The target is small ribosomal subunit protein bS6 from Actinomycetota.

Target sequence: MTKGGDAVLRQYELMTIHRPELTEGEYQQKVSELSEFLANQGAVNHETDSWGKRRLAYKIDHVSEGYYTVSRFESAPAAVDALRRVLSLADDVLRHKVVRPES

Starting nanobody binder, numbered sequentially along its chain: QVQLQESGGGLVQAGGSLRLSCTVSGRTGSTYDLGWFRQAAGKGREFVAAMSWSSGSTYHTDSVKGRFTISKDSAKNTMYLQMNSLKPEDTAVYYCAHRGKPGSPLFEELYDNWGQGTQVTVSS

All structures and binding effects here are computed, not measured, and may be mistaken.

Up, down or flat: where does p.Glu109Asp/p.Leu110Arg send predicted binding?

Prediction: Far down, so the starting design remains the parent. In the parent's CDR3 loop, Glu109 forms salt bridges with target Arg95 and Lys97, while Leu110 rests against target Trp51 and Tyr68. The variant cannot be placed reliably on the target. Shortening the acid or putting a charge against aromatic rings could each be responsible.

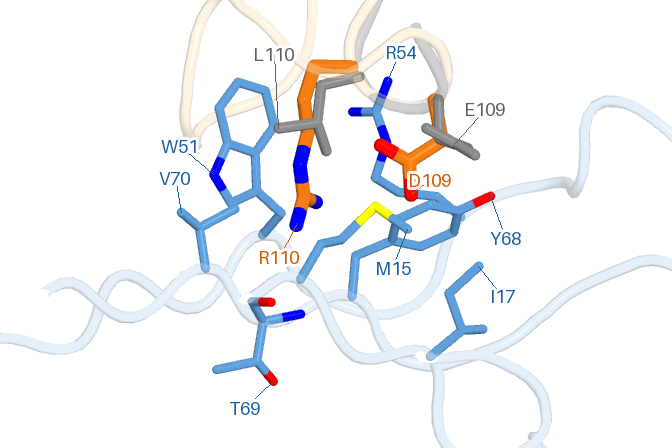
Binder p.Glu109Asp/p.Leu110Arg is overlaid on the parent's pose near target Met15, Trp51 and Tyr68, with old side chains gray, new ones orange and target residues blue. In every panel, a dashed line is a polar contact in that particular model; the text follows the consensus of the predictions, so the two can differ.

Does p.Leu110Met make the modelled complex less stable?

Prediction: Yes, much less stable. Methionine is hydrophobic too, yet no dependable binding pose emerges. The surface formed by target Trp51 and Tyr68 may need leucine's compact, branched shape as well as its nonpolar character.

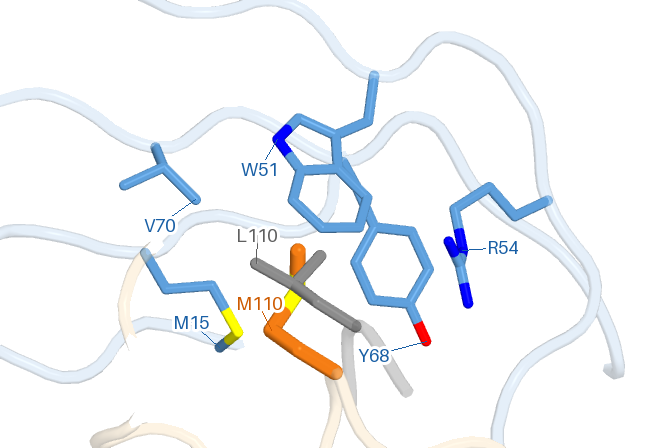
Binder p.Leu110Met is shown with target Trp51, Arg54 and Tyr68.

Were the binder to carry p.Phe107Ile/p.Asp112Ala, how would it fare against the parent?

Prediction: Likely far worse. In CDR3, Phe107 lies across target strand residues Glu13, Leu14, Met15, Val70, Lys97 and Val99, and Asp112 pairs with target Arg54. The variant's placement is uncertain. It gives up both a broad ring and a complementary charge, and their costs cannot be separated.

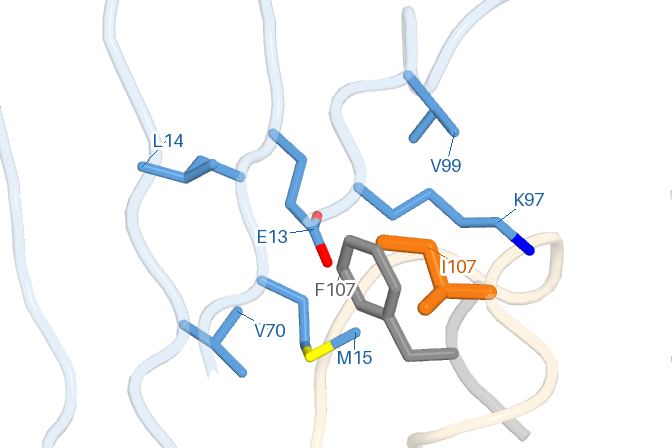
Binder p.Phe107Ile is shown with target Glu13, Met15, Val70 and Val99.

What consequence does p.Tyr59Val/p.Leu106Phe have for computed binding?

Prediction: Binding strengthens, and this variant becomes the parent. Binder position 59, in CDR2, makes no lasting target contact with either side chain. In CDR3, Leu106 touches only target Val99, whereas Phe106 also reaches Glu13 and Pro101. Binder Glu108 gains a salt bridge with target Lys97 and binder Glu109 settles against that lysine, while binder Leu110 loses its backbone hydrogen bond to target Arg54. The ring's wider coverage is a plausible cause, though neither change is tested alone.

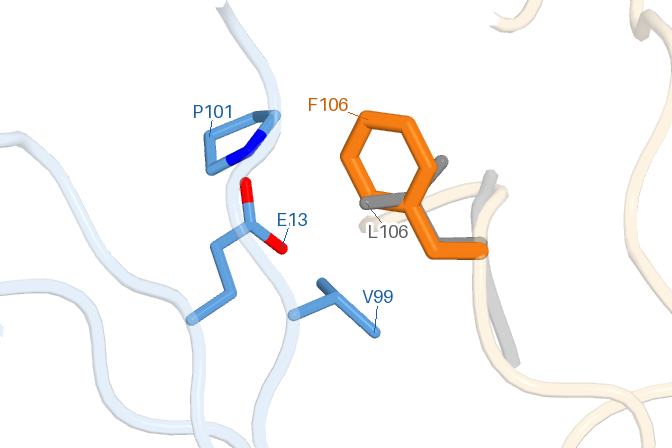
Binder p.Leu106Phe is shown with target Glu13, Val99 and Pro101.

Is the p.Phe106Gly variant predicted to be the better binder?

Prediction: No, far worse. Glycine keeps none of the ring's contacts with target Glu13, Val99 and Pro101, and the contacts just gained at target Lys97 disappear. Binder Leu110 recovers its backbone hydrogen bond and framework Phe47 meets target Glu102, but these apparently cannot make up for the missing side chain.

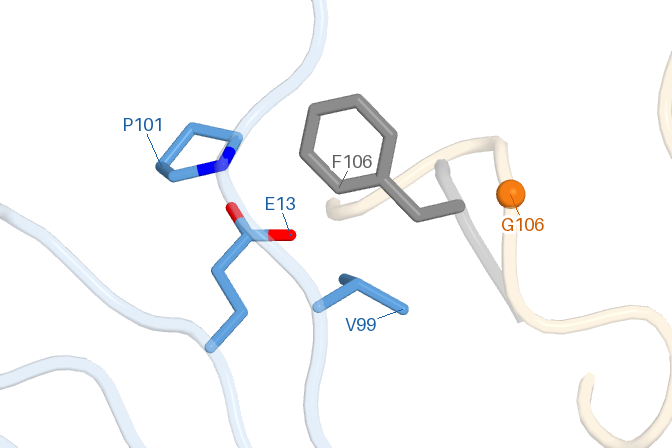
Binder p.Phe106Gly is shown with target Glu13, Val99 and Pro101.

With p.Phe106Leu/p.Phe107Leu, would the binder be expected to hold the target more firmly?

Prediction: No, much less firmly. The parent's adjacent rings cover the target from Met15 across to Pro101, and with two leucines no reliable arrangement is found. The starting design accommodates Leu106, which casts suspicion on position 107 without isolating it.

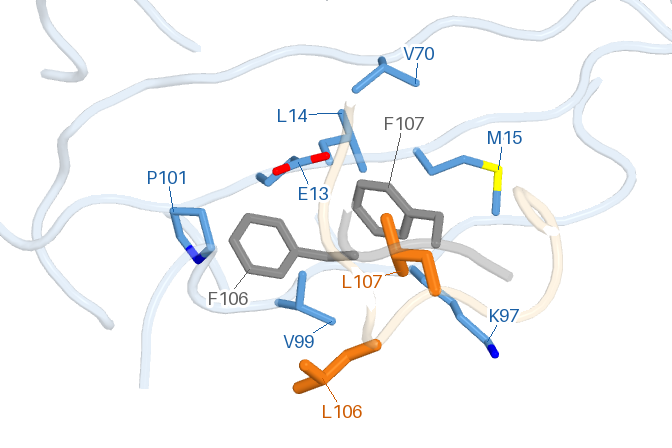
Binder p.Phe106Leu/p.Phe107Leu is shown with target Glu13, Met15, Val99 and Pro101.

Does predicted binding go up, go down or stay flat with p.Ser104Arg/p.Phe107Tyr?

Prediction: It goes far down. In the parent's CDR3, Ser104 hydrogen-bonds to target Glu13, which binder Phe107 also touches. The variant has no trustworthy pose. A bulky arginine or an added ring hydroxyl might crowd this shared site.

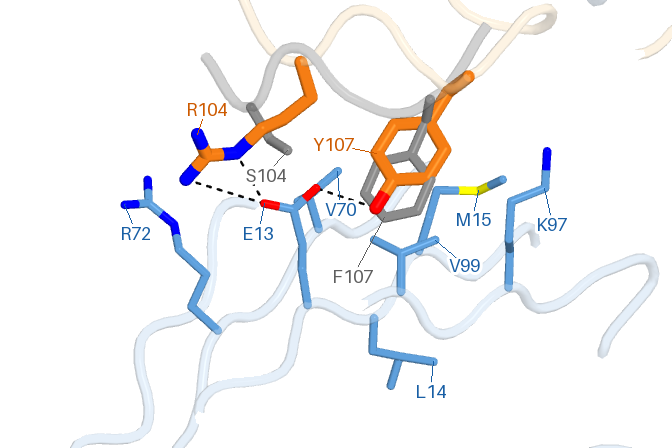
Binder p.Ser104Arg/p.Phe107Tyr is shown with target Glu13, Val70 and Arg72.

Is the computed association less stable with p.Pro105Leu?

Prediction: Yes, less stable. Neither residue at this CDR3 position contacts the target consistently, and binder Glu109 even gains a contact with target Tyr68. The contacts do not explain the loss. Proline's rigidity may help shape the loop.

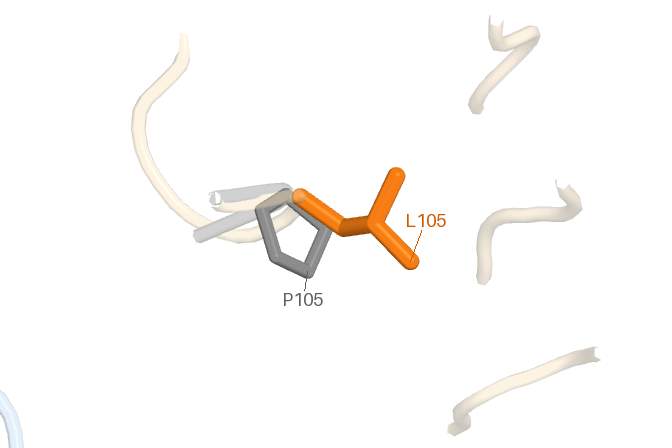
Binder p.Pro105Leu is shown with no target residue near enough to draw.

How would a binder carrying only p.Ser104Arg compare with the parent?

Prediction: Likely far worse. Arginine replaces serine's hydrogen bond to target Glu13 with a salt bridge, but also presses against the like-charged target Arg72. Binder Lys101 loses its hydrogen bond to the backbone of target Ser50. Repulsion and bulk probably outweigh the new charge pair, and could also account for the earlier result with p.Ser104Arg/p.Phe107Tyr.

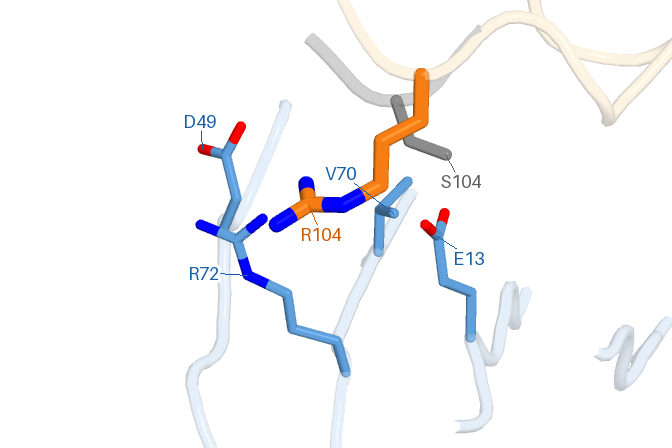
Binder p.Ser104Arg is shown with target Glu13, Val70 and Arg72.

What does p.Glu108Tyr do to modelled binding?

Prediction: Binding becomes stronger, and the change is carried into the parent. This CDR3 position trades a salt bridge with target Lys97 for contact with Tyr58, in a target loop. Binder Glu109 now touches target Ala57 and hydrogen-bonds to Tyr58, and binder Phe107 regains contact with target Val70. Engaging the loop seems worth more than the lost bridge, perhaps because Glu109 still pairs with Lys97.

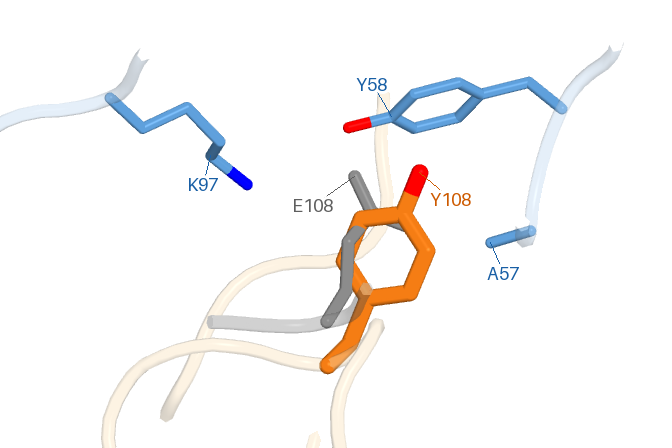
Binder p.Glu108Tyr is shown with target Ala57, Tyr58 and Lys97.

Does p.Phe106Ile/p.Phe107Ser give a better predicted binder?

Prediction: No, a far worse one. Both binder rings around target Glu13 and Val99 are removed, and the variant finds no convincing pose. Isoleucine and a small, polar serine presumably cover too little of this surface, though the share of each is unknown.

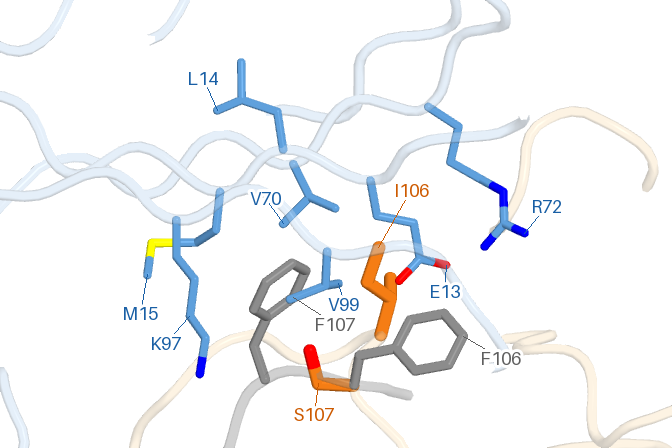
Binder p.Phe106Ile/p.Phe107Ser is shown with target Glu13, Met15, Val70 and Val99.

Would p.Ser104Tyr/p.Leu110Asp tighten the binder's computed hold on the target?

Prediction: No, it loosens greatly, and the bound arrangement is uncertain. Tyrosine brings bulk where serine bonds to target Glu13, and aspartate brings charge where leucine meets target Trp51 and Tyr68. Either could be enough.

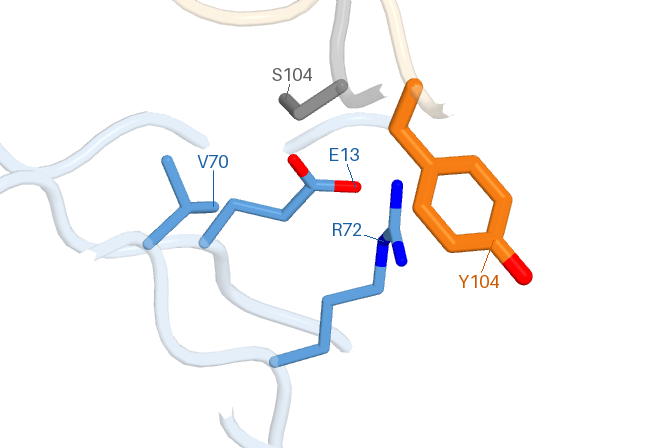
Binder p.Ser104Tyr is overlaid on the parent's pose near target Glu13, Val70 and Arg72.

Up, down or flat: how does p.Ser104Ala affect predicted binding?

Prediction: Down. Alanine cannot make serine's side-chain hydrogen bond and only grazes target Glu13 and Val70, while binder Phe107 loses touch with Val70. The drop is milder than with arginine, suggesting that this site favors a small residue and benefits from the hydroxyl as well.

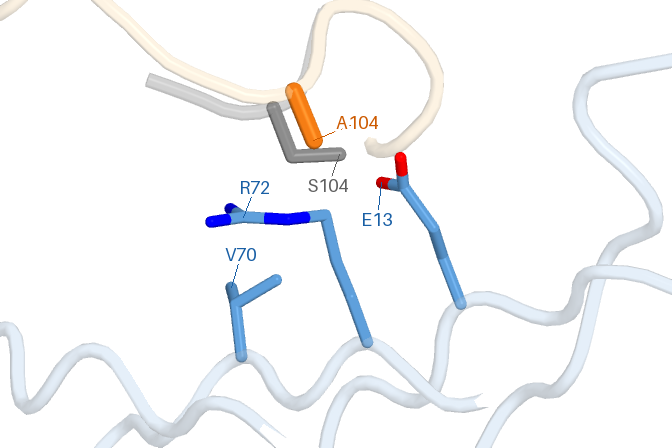
Binder p.Ser104Ala is shown with target Glu13, Val70 and Arg72.

Does p.Leu110Asn destabilize the modelled association?

Prediction: Yes, severely, leaving no dependable pose. Asparagine is close to leucine in size, but its polar amide is a poor match for the rings of target Trp51 and Tyr68. Together with the methionine result, this suggests that both shape and hydrophobicity matter.

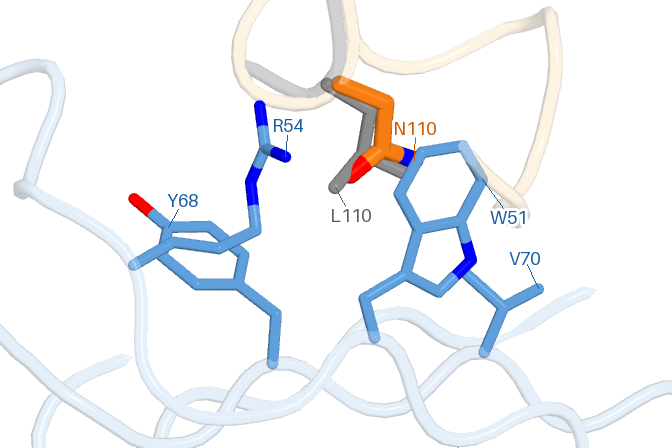
Binder p.Leu110Asn is overlaid on the parent's pose near target Trp51, Arg54 and Tyr68.

If the binder carried p.Lys101Arg, how would it stand relative to the parent?

Prediction: Likely better, and it takes over as the parent. At this CDR3 position, both residues form a salt bridge with target Asp49, hydrogen-bond to the backbone of Ser50 and lie against Trp51. The contacts alone therefore do not explain the gain. Arginine's flat guanidinium group may make the same interactions with better geometry.

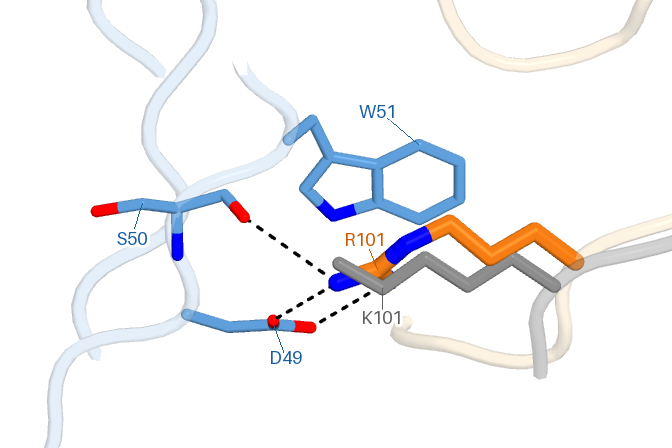
Binder p.Lys101Arg is shown with target Asp49, Ser50 and Trp51.

What follows for predicted binding from p.Arg99Ile?

Prediction: Binding becomes much weaker. Isoleucine at this CDR3 position still touches target Trp51, as arginine does, but other contacts slip: binder Arg101 loses its hydrogen bond to target Ser50, binder Phe107 leaves target Val70, and binder Glu109 leaves target Ala57. Arg99 may help position the whole loop.

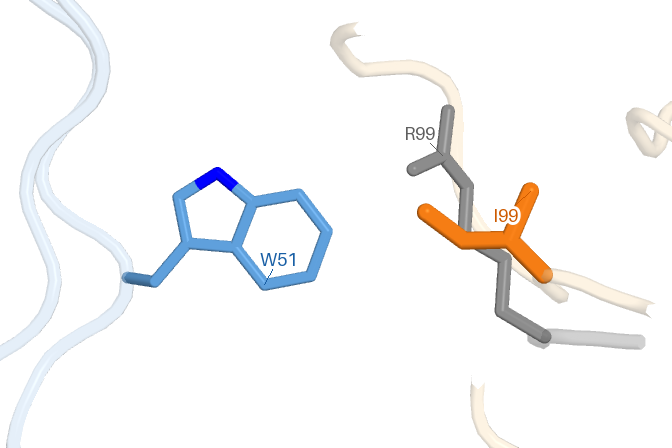
Binder p.Arg99Ile is shown with target Trp51.

Is p.Phe106Leu/p.Glu109Asp expected to improve on the parent?

Prediction: No, it fares far worse and cannot be placed with confidence. Binder Phe106 covers target Glu13, Val99 and Pro101. Binder Glu109 touches target Met15, Ala57 and Tyr68 while bonding to Tyr58 and Lys97. Aspartate may be too short for that role, but the simultaneous loss of the ring prevents a firm attribution.

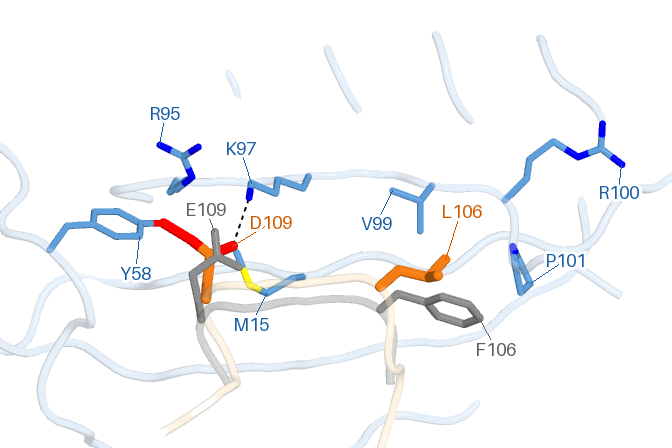
Binder p.Phe106Leu/p.Glu109Asp is shown with target Met15, Tyr58, Lys97 and Val99.

The best design overall carries p.Tyr59Val/p.Lys101Arg/p.Leu106Phe/p.Glu108Tyr. It is predicted to bind far better than the starting design, with a confidently modelled interface.

Final sequence: QVQLQESGGGLVQAGGSLRLSCTVSGRTGSTYDLGWFRQAAGKGREFVAAMSWSSGSTVHTDSVKGRFTISKDSAKNTMYLQMNSLKPEDTAVYYCAHRGRPGSPFFYELYDNWGQGTQVTVSS

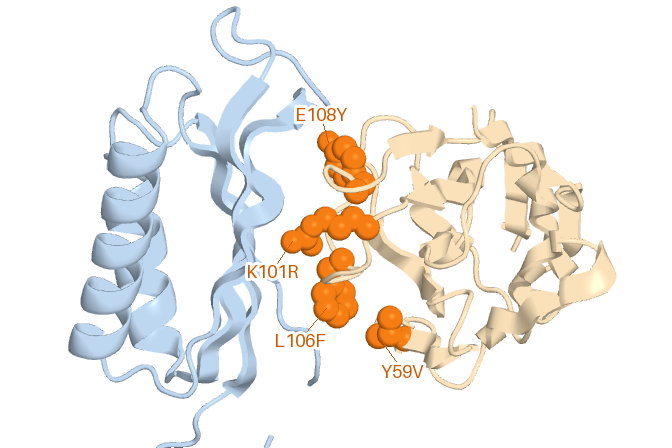
The final complex has the target in pale blue, the binder in pale orange and the side chains that differ from the start as orange spheres.

Against this target, the predictions favor an interface carried by CDR3, with aromatic side chains at binder positions 106 to 108. Phe106 covers target Val99 and Pro101, Phe107 spreads over the strands around Met15 and Val70, and Tyr108 meets Tyr58. Around target Trp51, they favor binder Arg99, Arg101 and Leu110, with Arg101 also pairing with target Asp49. Binder position 104 suits a small hydrogen-bonding residue facing target Glu13, and position 105 does better as proline than as leucine. Binder Glu109 and Asp112 complement target Lys97 and Arg54, although these acids, like Phe107, are only ever changed alongside another residue.

The predictions disfavor stripping away the rings, placing a bulky positive residue beside target Arg72, and swapping binder Leu110 for a polar residue or even methionine. They also argue against trading Glu109 or Arg99 for shorter side chains, with the firmer evidence at position 99.